The target was an SCP2 sterol-binding domain-containing protein from an Anaerolineae bacterium; domains of this family are best known for binding sterols and other lipids. The chain used may be one domain of a longer protein.

Target sequence: MSTEKRVRRIFEKLPETFVPENAQGVKATIQFHLTGDGSGDWLVSIADGRVLVEERQIDKADLTLTLSAADYAAITSGESSAMILYALGRIKADGNLSLVMKFREMFDPSRVDQ

The site combined two helical stretches with the loops beside them. Its nonpolar surface came from M83, I84, A87, L88, L97 and M101, with Y86 among them. Around these sat polar S80, S81 and S98, the basic residues R90, K102 and R104, and the acidic residues E79 and E105.

The binder was a 69-residue minibinder of three helices.

Starting binder sequence: METEEEKRRKYYEKVKELIREAFRRLARHFAKNGQYEALEALEEEYENYGLDERELEKAADELMKENEQ

The predicted pose of the binder on its target:
């Protein structure tokens, strides 16, 4: 499966992984700027215990994450650690960095088909 | 003369140091901004990363390829 197809499926399934109980009081926008093969801009918006995922770019998201599409796919599949890639300089994070930690609580991959 | 295995060992240690530096930088950021829940989550993350030797070796190989031409 191509990297572009993997990325698109990840964002299509992301709302299905959403855990509203862990997003109480969260109002945030997270911009993914994916580079390389499979590049694209994906916006994840959280408010009122709900999530919206759009293929879209905004200028002033609360958190902007920039990384290759391949690295993002590897993180979500468990092939790579986000912290390791961040330490290597492969992930650029701008804005409210606490949202990175909160993201892991708000989205549970085990909620999609095994 | 430096063998390929010695180079890999050097990059393995380099990756570990980069991770420590990244954790220290993030921890300082969260503490400075009063984001103590994020700091606690980060500390749990740090404890868990050291258990995945395969990912550290993969990262070391990638860093070595990037820096050795």
């Amino acid at each position: 499966m191509s990297t572009e197809k993997r990325v698109r499926r990840i964002f299509e399934k992301l709302p299905e992984t959403f855990v509203p109980e862990n997003a109480q009081g969260v109002k945030a926008t997270i911009q993914f700027h994916l580079t390389g093969d499979g590049s694209g801009d994906w916006l994840v918006s959280i408010a009122d215990g709900r999530v919206l995922v759009e293929e879209r770019q905004i200028d002033k998201a609360d958190l902007t994450l920039t990384l290759s599409a391949a690295d993002y796919a590897a993180i979500t599949s468990g092939e790579s650690s986000a912290m390791i890639l961040y330490a290597l300089g492969r992930i650029k994070a701008d804005g409210n960095l606490s949202l990175v930690m909160k993201f892991r609580e708000m989205f549970d991959p085990s909620r999609v088909d095994q | 003369m430096e063998t390929e295995e010695e180079k890999r060992r050097k990059y393995y240690e380099k990756v570990k140091e980069l991770i420590r530096e990244a954790f220290r930088r993030l921890a300082r950021h969260f503490a400075k901004n009063g984001q103590y829940e994020a700091l606690e989550a980060l500390e749990e993350e740090y404890e868990n990363y050291g258990l995945d030797e395969r990912e550290l070796e993969k990262a070391a190989d990638e860093l070595m390829k990037e820096n050795e031409q």

In the starting model, the binder's helix 1 lay along the nonpolar surface, with L18, I19, A22, F23, L26, H29 and F30 all in contact. Helix 2 met M101 through A41 and L42, and R104 through E45. Helix 3 reached R90 through E62, and Q35, in the loop between helices 1 and 2, hydrogen-bonded to N96. Both the structures and the outcomes below were computed, not measured, so every statement about binding is a prediction. Each variant was compared with the current lead, which at first was the starting design.

The first variant was A38->M + E45->V, both on helix 2. A38 had rested on the target's S98, and E45 had formed a salt bridge with R104. Flag on A38->M + E45->V: possible affinity loss, a plain one by prediction. The lead stayed unchanged. M38 kept the S98 contact, while V45 touched M101 instead of R104. The contacts of Q35 with N96, A41 with M101 and E62 with R90 also went. A likely factor was that valine has no charge to offer R104, and nothing else in the binder took over that pairing.

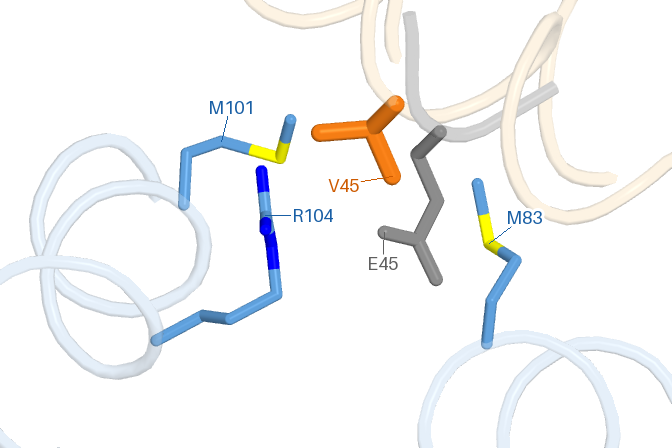
Close-up of E45->V, with the old side chain in gray, the new one in orange and target residues M83, M101 and R104 in blue. Only one of the repeated predictions is pictured each time, with dashes for its possible hydrogen bonds; a bond that most other predictions lack is treated as absent in the text.

Next came V15->F + Q35->N. V15, on helix 1, had only grazed L88, and Q35 had its loop hydrogen bond to N96. Relative to the current lead, this pair was predicted to make the interaction much weaker, so neither replacement was kept. The model no longer settled on a reliable placement, which left no new contacts to read. Asparagine is shorter than glutamine and phenylalanine much larger than valine, but which one did the damage could not be told.

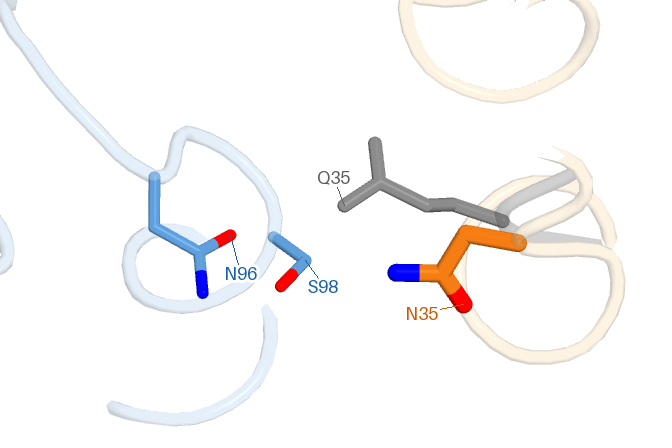
Close-up of Q35->N near target residues N96 and S98.

F30->V + L56->F changed helix 1 and helix 3. F30 had covered L97, S98 and M101, and L56 had lightly touched I84. The pair left the binder a much weaker binder, as modelled, and the lead did not change. Again the pose was too uncertain to interpret. Valine offers far less surface than phenylalanine, which may have mattered at position 30, though L56->F was not tested apart from it.

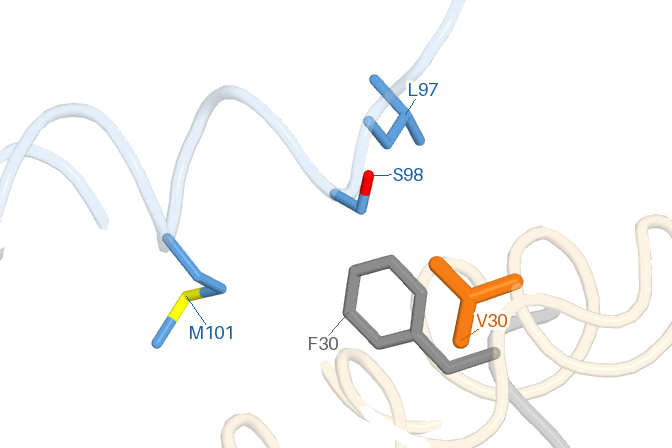
Close-up of F30->V near target residues L97, S98 and M101.

R25->I + A41->G + L42->W followed. R25, on helix 1, had brushed Y86, while A41 and L42, on helix 2, had both sat against M101. Flag on R25->I + A41->G + L42->W: possible affinity loss, predicted to be plain. The lead was retained. I25 lost its contact and G41 kept only a trace of one, whereas W42 covered M83 as well as M101. Y46 also reached M83 and E66 paired with R90, but Q35 let go of N96 and E37 came near E105, an unfavorable meeting of two acids. That repulsion may have offset part of what was gained.

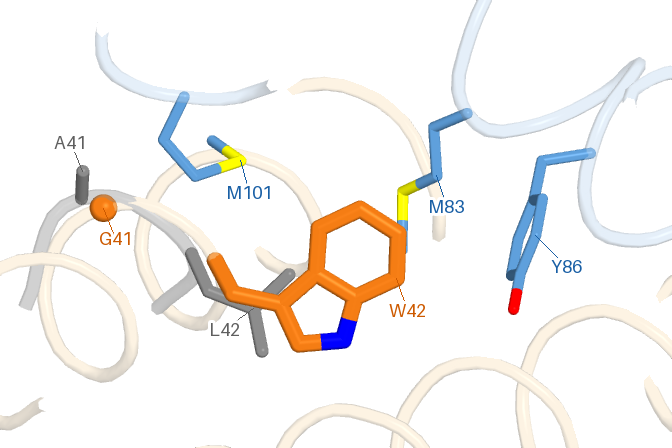
Close-up of L42->W and A41->G near target residues M83, Y86 and M101.

E45->L + Y49->E changed two helix 2 positions. E45 had held the salt bridge to R104, and Y49 had no steady contact. Relative to the current lead, the pair was predicted to make the interaction stronger, by a plain margin, and it became the new lead with L45 and E49 carried forward. L45 lay against R104, while E49 now formed the salt bridge to it. The charge pairing was therefore kept and nonpolar surface added, a probable reason for the gain, although the two were not separated.

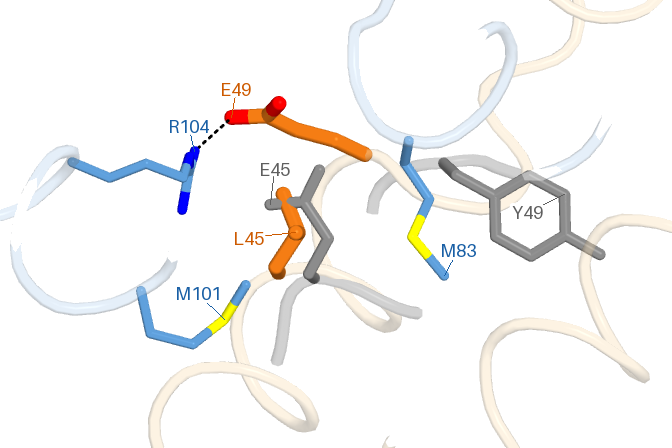
Close-up of E45->L and Y49->E near target residues M83, M101 and R104.

In L18->K + L42->A, L18 on helix 1 had lightly touched A87 and L88, and L42 on helix 2 had packed against M101. The pair left the binder an equally good binder, by prediction, and the lead stayed as it was. K18 kept the same light contacts, and A42 barely reached M101. E49 gained a hydrogen bond to S81 while Q35 lost the one to N96. The new polar contact may have made up for the lost leucine surface.

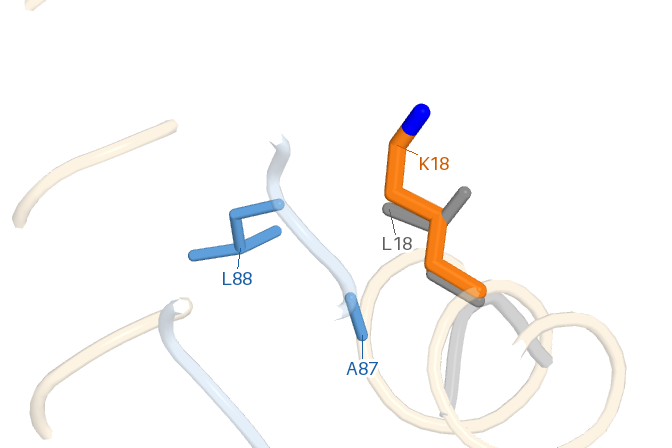
Close-up of L18->K near target residues A87 and L88.

L56->V + K58->F tested helix 3. L56 had grazed I84, and K58 had hydrogen-bonded to the backbone of E79. Flag on L56->V + K58->F: possible no-op for affinity, in the model's estimate. Neither replacement was adopted. V56 kept the slight touch on I84, which suits its similar nonpolar character, and F58 had no steady contact. The K58 hydrogen bond apparently contributed little here.

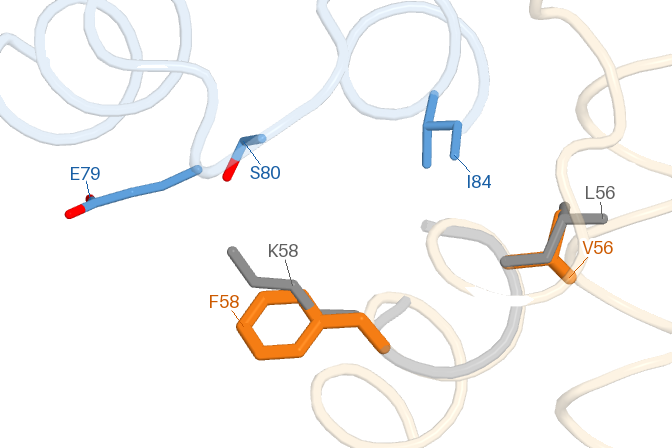
Close-up of K58->F and L56->V near target residues E79, S80 and I84.

L26->K + A41->E + E49->R put charge at three positions. L26, on helix 1, had packed against Y86, A41 against M101, and E49 had held its salt bridge to R104. Relative to the current lead, this variant was predicted to make the interaction much weaker, and the lead stood. No dependable pose remained. R49 would put a positive charge where R104 is also positive, a plausible source of repulsion, but the three replacements were never tried singly.

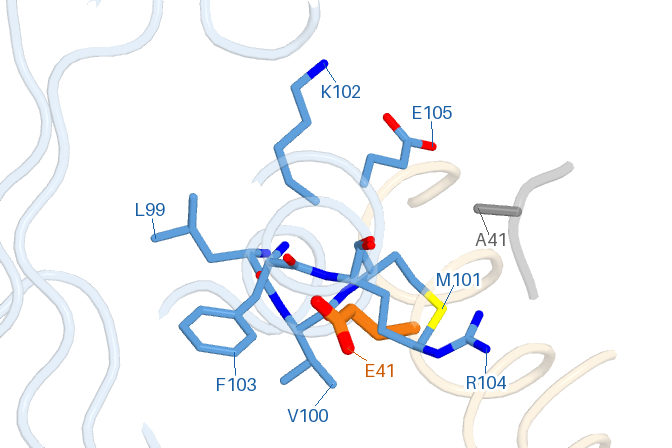
Close-up of A41->E, with the variant laid onto the earlier design's pose, near target residues L99, V100, M101, K102, F103, R104 and E105.

F30->L + L45->E returned glutamate to position 45. F30 had covered L97, S98 and M101, and L45 had packed on R104. The pair left the binder a much weaker binder, as computed, so F30 and L45 stayed. L30 touched only S98. E45 did form a salt bridge with R104, and Q35 now leaned on S98, but the hydrogen bond from Q35 to N96 and the contacts of A38 with S98 and A41 with M101 disappeared. Leucine's smaller, non-aromatic side chain probably left L97 and M101 less well covered.

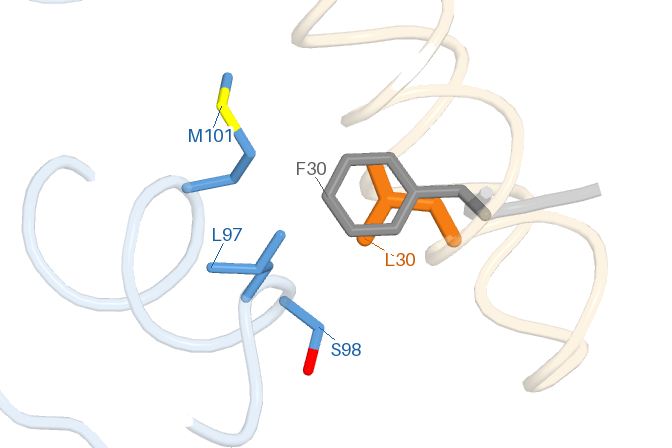
Close-up of F30->L near target residues L97, S98 and M101.

I19->F + A41->F enlarged one residue on each of the first two helices. I19 had touched M83, I84 and A87, and A41 had touched M101. Flag on I19->F + A41->F: possible affinity loss, predicted as a plain one. The lead was unchanged. F19 lost A87, while F41 spread over M101, R104 and E105. L26 also reached M83, and L56 packed on I84. More contact did not bring a better prediction; the added bulk may have fitted poorly, but the contacts don't settle it.

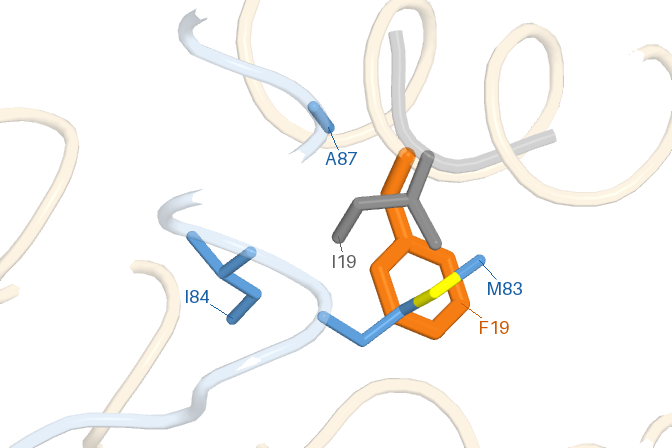
Close-up of I19->F near target residues M83, I84 and A87.

E49->Y + L56->W + K58->H followed on helices 2 and 3. E49 had paired with R104, L56 had skimmed I84, and K58 had hydrogen-bonded to the backbone of E79. Relative to the current lead, the variant was predicted to make the interaction much weaker, and none of it was carried forward. Y49 hydrogen-bonded to S81 and packed on M83, and F23 also packed on M83, but W56 and H58 had no steady contacts. Neutral tyrosine could not replace the salt bridge to R104, a likely part of the loss.

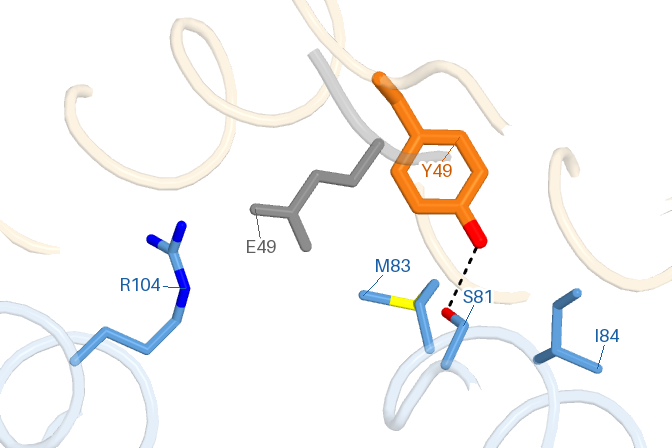
Close-up of E49->Y near target residues S81, M83, I84 and R104.

F23->Q + L26->R + E66->R joined two helix 1 positions to one on helix 3. F23 had lightly touched M83, L26 had packed on Y86, and E66 had been close to R90. The variant left the binder a much weaker binder, in prediction, and the lead held. Q23 lost its contact, but R26 hydrogen-bonded to Y86 and packed on Y86 and L97, and R66 hydrogen-bonded to the backbone of L88. L45 gained M101, Y46 and E49 gained M83, and I19 lost I84. Charge placed on a largely nonpolar surface may have cost more than these contacts returned.

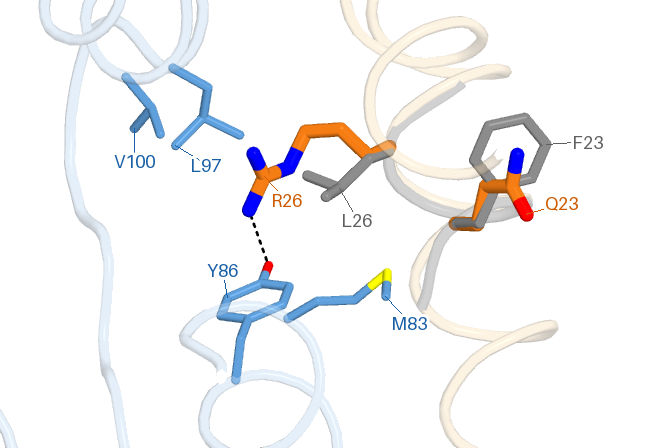
Close-up of L26->R and F23->Q near target residues M83, Y86, L97 and V100.

I19->A + Q35->D came next. I19 had packed on M83, I84 and A87, and Q35 had hydrogen-bonded to N96. Flag on I19->A + Q35->D: possible affinity gain, a plain one by prediction. This became the current lead, with A19 and D35 added. A19 only brushed M83 and A87, and D35 hydrogen-bonded to S98 instead of N96. A38 lost S98, but E49 gained hydrogen bonds to S81 and to the backbone of M83. These added polar contacts may have outweighed the lost isoleucine surface.

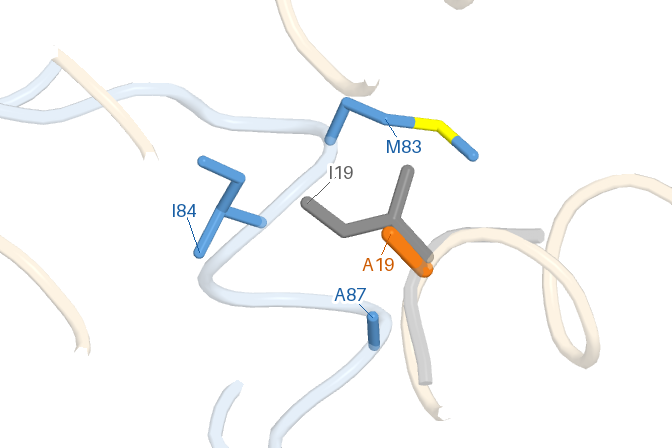
Close-up of I19->A near target residues M83, I84 and A87.

L51->A was made alone. L51, near the end of helix 2, had no steady contact with the target. Relative to the current lead, the replacement was predicted to make the interaction plainly stronger, and A51 was carried into the new lead. A51 made no contact either. Elsewhere, A59 picked up I84, while E55 lost S81, K58 lost its hydrogen bond to the backbone of E79 and E62 lost its salt bridge with R90. The contacts don't explain the gain.

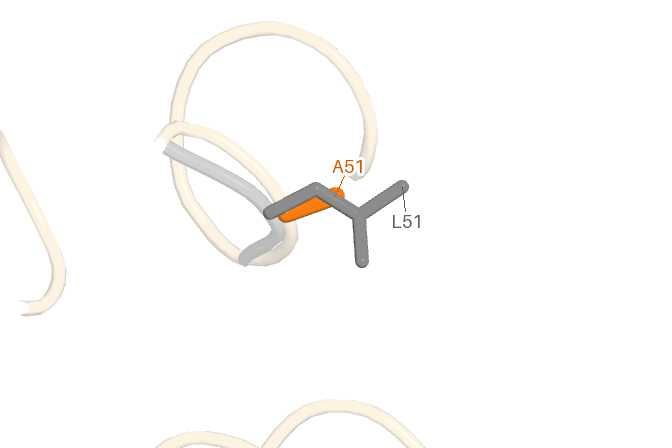
Close-up of L51->A, where no target residue is close enough to be drawn.

L45->Y was another single replacement on helix 2. L45 had by then packed on M83, M101 and R104. It left the binder a weaker binder, as modelled, by a plain margin, so L45 remained. Y45 touched the same three residues and added a hydrogen bond to the backbone of M83, while E49 lost its own bond to that backbone. L56 also gained I84. On contacts alone the two looked similar, and the reason for the drop stayed unclear.

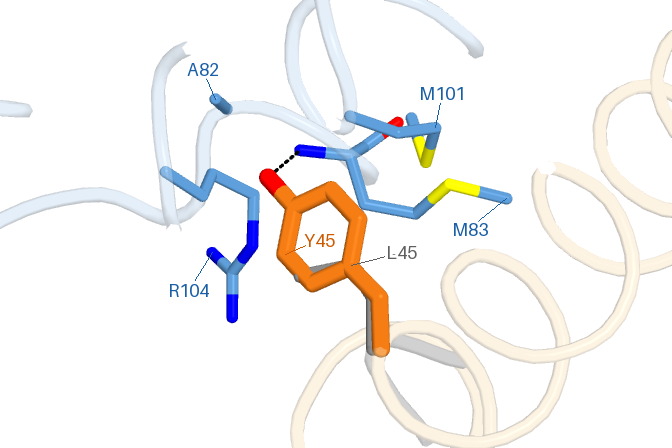
Close-up of L45->Y near target residues A82, M83, M101 and R104.

A22->T + F23->V changed neighbors on helix 1. A22 had packed on Y86 and A87, and F23 had lightly touched M83. Flag on A22->T + F23->V: possible affinity loss, plain in the prediction. Both original residues stayed. T22 kept its two contacts, and V23 packed more firmly on M83, so the contact changes don't account for the result. Threonine's polar hydroxyl beside nonpolar A87 is one possible cause.

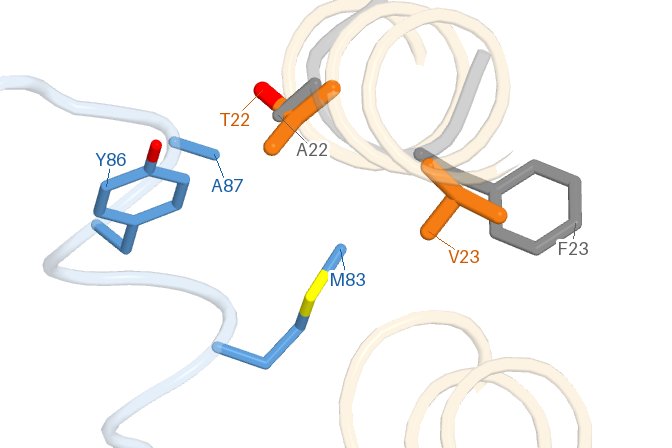
Close-up of A22->T and F23->V near target residues M83, Y86 and A87.

T3->S + D35->R touched two loops. T3 had no steady contact, and D35 had hydrogen-bonded to S98. Relative to the current lead, the pair was predicted to make the interaction neither stronger nor weaker, and the lead kept T3 and D35. S3 remained out of contact and R35 only skimmed S98, while K58 gained a hydrogen bond to the backbone of E79. That bond may have offset the one lost at S98.

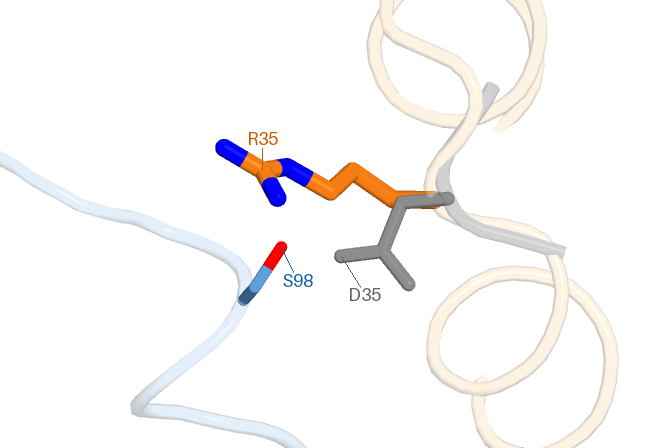
Close-up of D35->R near target residue S98.

E17->R + A31->R + E55->F spanned helices 1 and 3. E17 and A31 had no steady contacts, and E55 had lightly touched S81 and I84. The variant left the binder a stronger binder, by prediction and by a plain margin, and it became the current lead with R17, R31 and F55. The two arginines stayed out of contact, while F55 packed on E79, S80 and S81. L42 gained M83, L56 gained I84 and K58 packed on E79. L18 lost A87, and hydrogen bonds to the backbones of M83 (from E49) and G78 (from K58) were lost. The larger nonpolar surface of F55 probably helped, though the arginines were not ruled out.

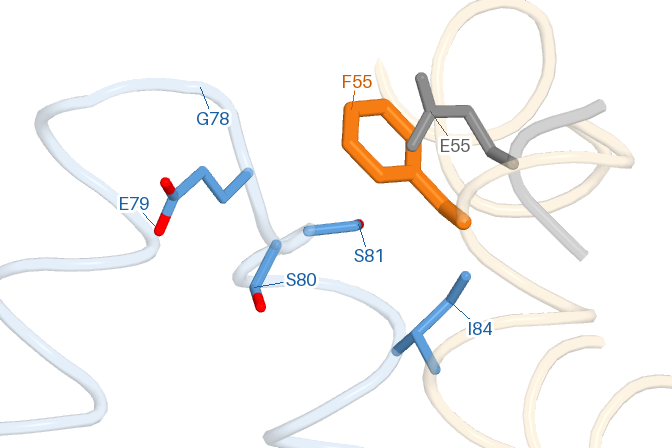
Close-up of E55->F near target residues G78, E79, S80, S81 and I84.

In L18->K + A41->K + A51->P, L18 had grazed A87 and L88, A41 had packed on M101, and A51 had no steady contact. Flag on L18->K + A41->K + A51->P: possible no-op for affinity, again only a prediction. The lead was not replaced. K18 packed on L88, and K41 touched M101 and E105 and formed a salt bridge with E105. P51 made no contact. The new charge pair fits the chemistry of E105, but any benefit may have been cancelled elsewhere in the set.

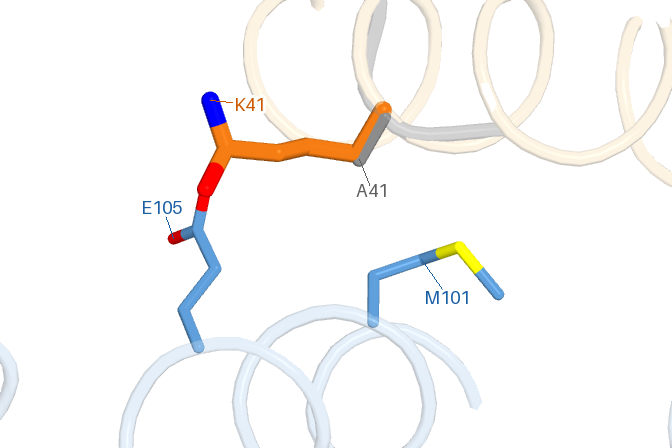
Close-up of A41->K near target residues M101 and E105.

The best design overall was therefore the one carrying E45->L, Y49->E, I19->A, Q35->D, L51->A, E17->R, A31->R and E55->F. It was predicted to be a much stronger binder than the starting design, with a confidently modelled interface.

Final binder sequence: METEEEKRRKYYEKVKRLAREAFRRLARHFRKNGDYEALEALEELYENEGADERFLEKAADELMKENEQ

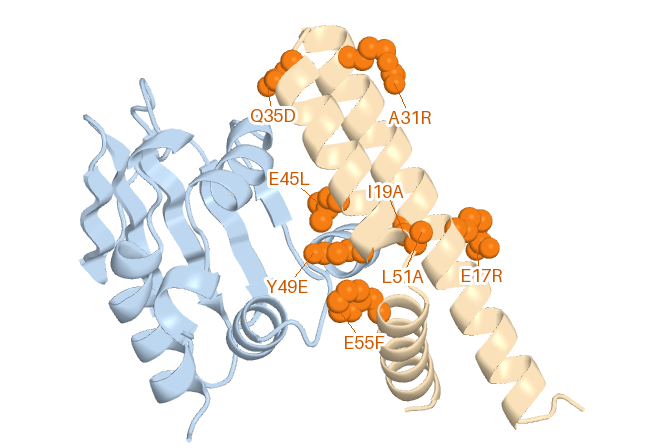
The whole final complex, with the target in pale blue, the binder in pale orange and the side chains that differ from the start as orange spheres.

Taken together, the predictions favor a nonpolar helix 1 against this target. A22 fits beside Y86 and A87, L26 covers Y86, and F30 covers L97, S98 and M101. Every variant that changed one of these three ranked lower, though always alongside other replacements. Lysine or arginine at 26 and a smaller aliphatic residue at 30 are best avoided. Position 19 favored alanine over isoleucine in a paired change, and position 18 tolerated lysine.

On helix 2, the predictions favor leucine at 45, near M83 and R104, with an acid at 49 to pair with R104. Tyrosine at 45 was worse on its own, which makes it the clearest warning at that position. Arginine and tyrosine at 49 appeared only in much weaker combinations. Position 41 suits a small alanine against M101; lysine was tolerated, while glycine, phenylalanine and glutamate came in weaker sets. Leucine at 42 also serves M101, although alanine there came out level in a pair. Alanine at 51 was favored over leucine on its own, for reasons the contacts don't show.

On helix 3, phenylalanine at 55 is a promising partner for E79, S80 and S81, with the doubt that it arrived with two arginines. Position 56 is better kept aliphatic near I84, since both aromatic replacements fell in much weaker sets. E62 offers a charge match for R90 but was never varied. In the loop, D35 can hydrogen-bond to S98, yet arginine came out level there, so that bond is useful rather than clearly essential. Above all, extra contacts did not reliably mean a better prediction: size and charge had to suit the surface too.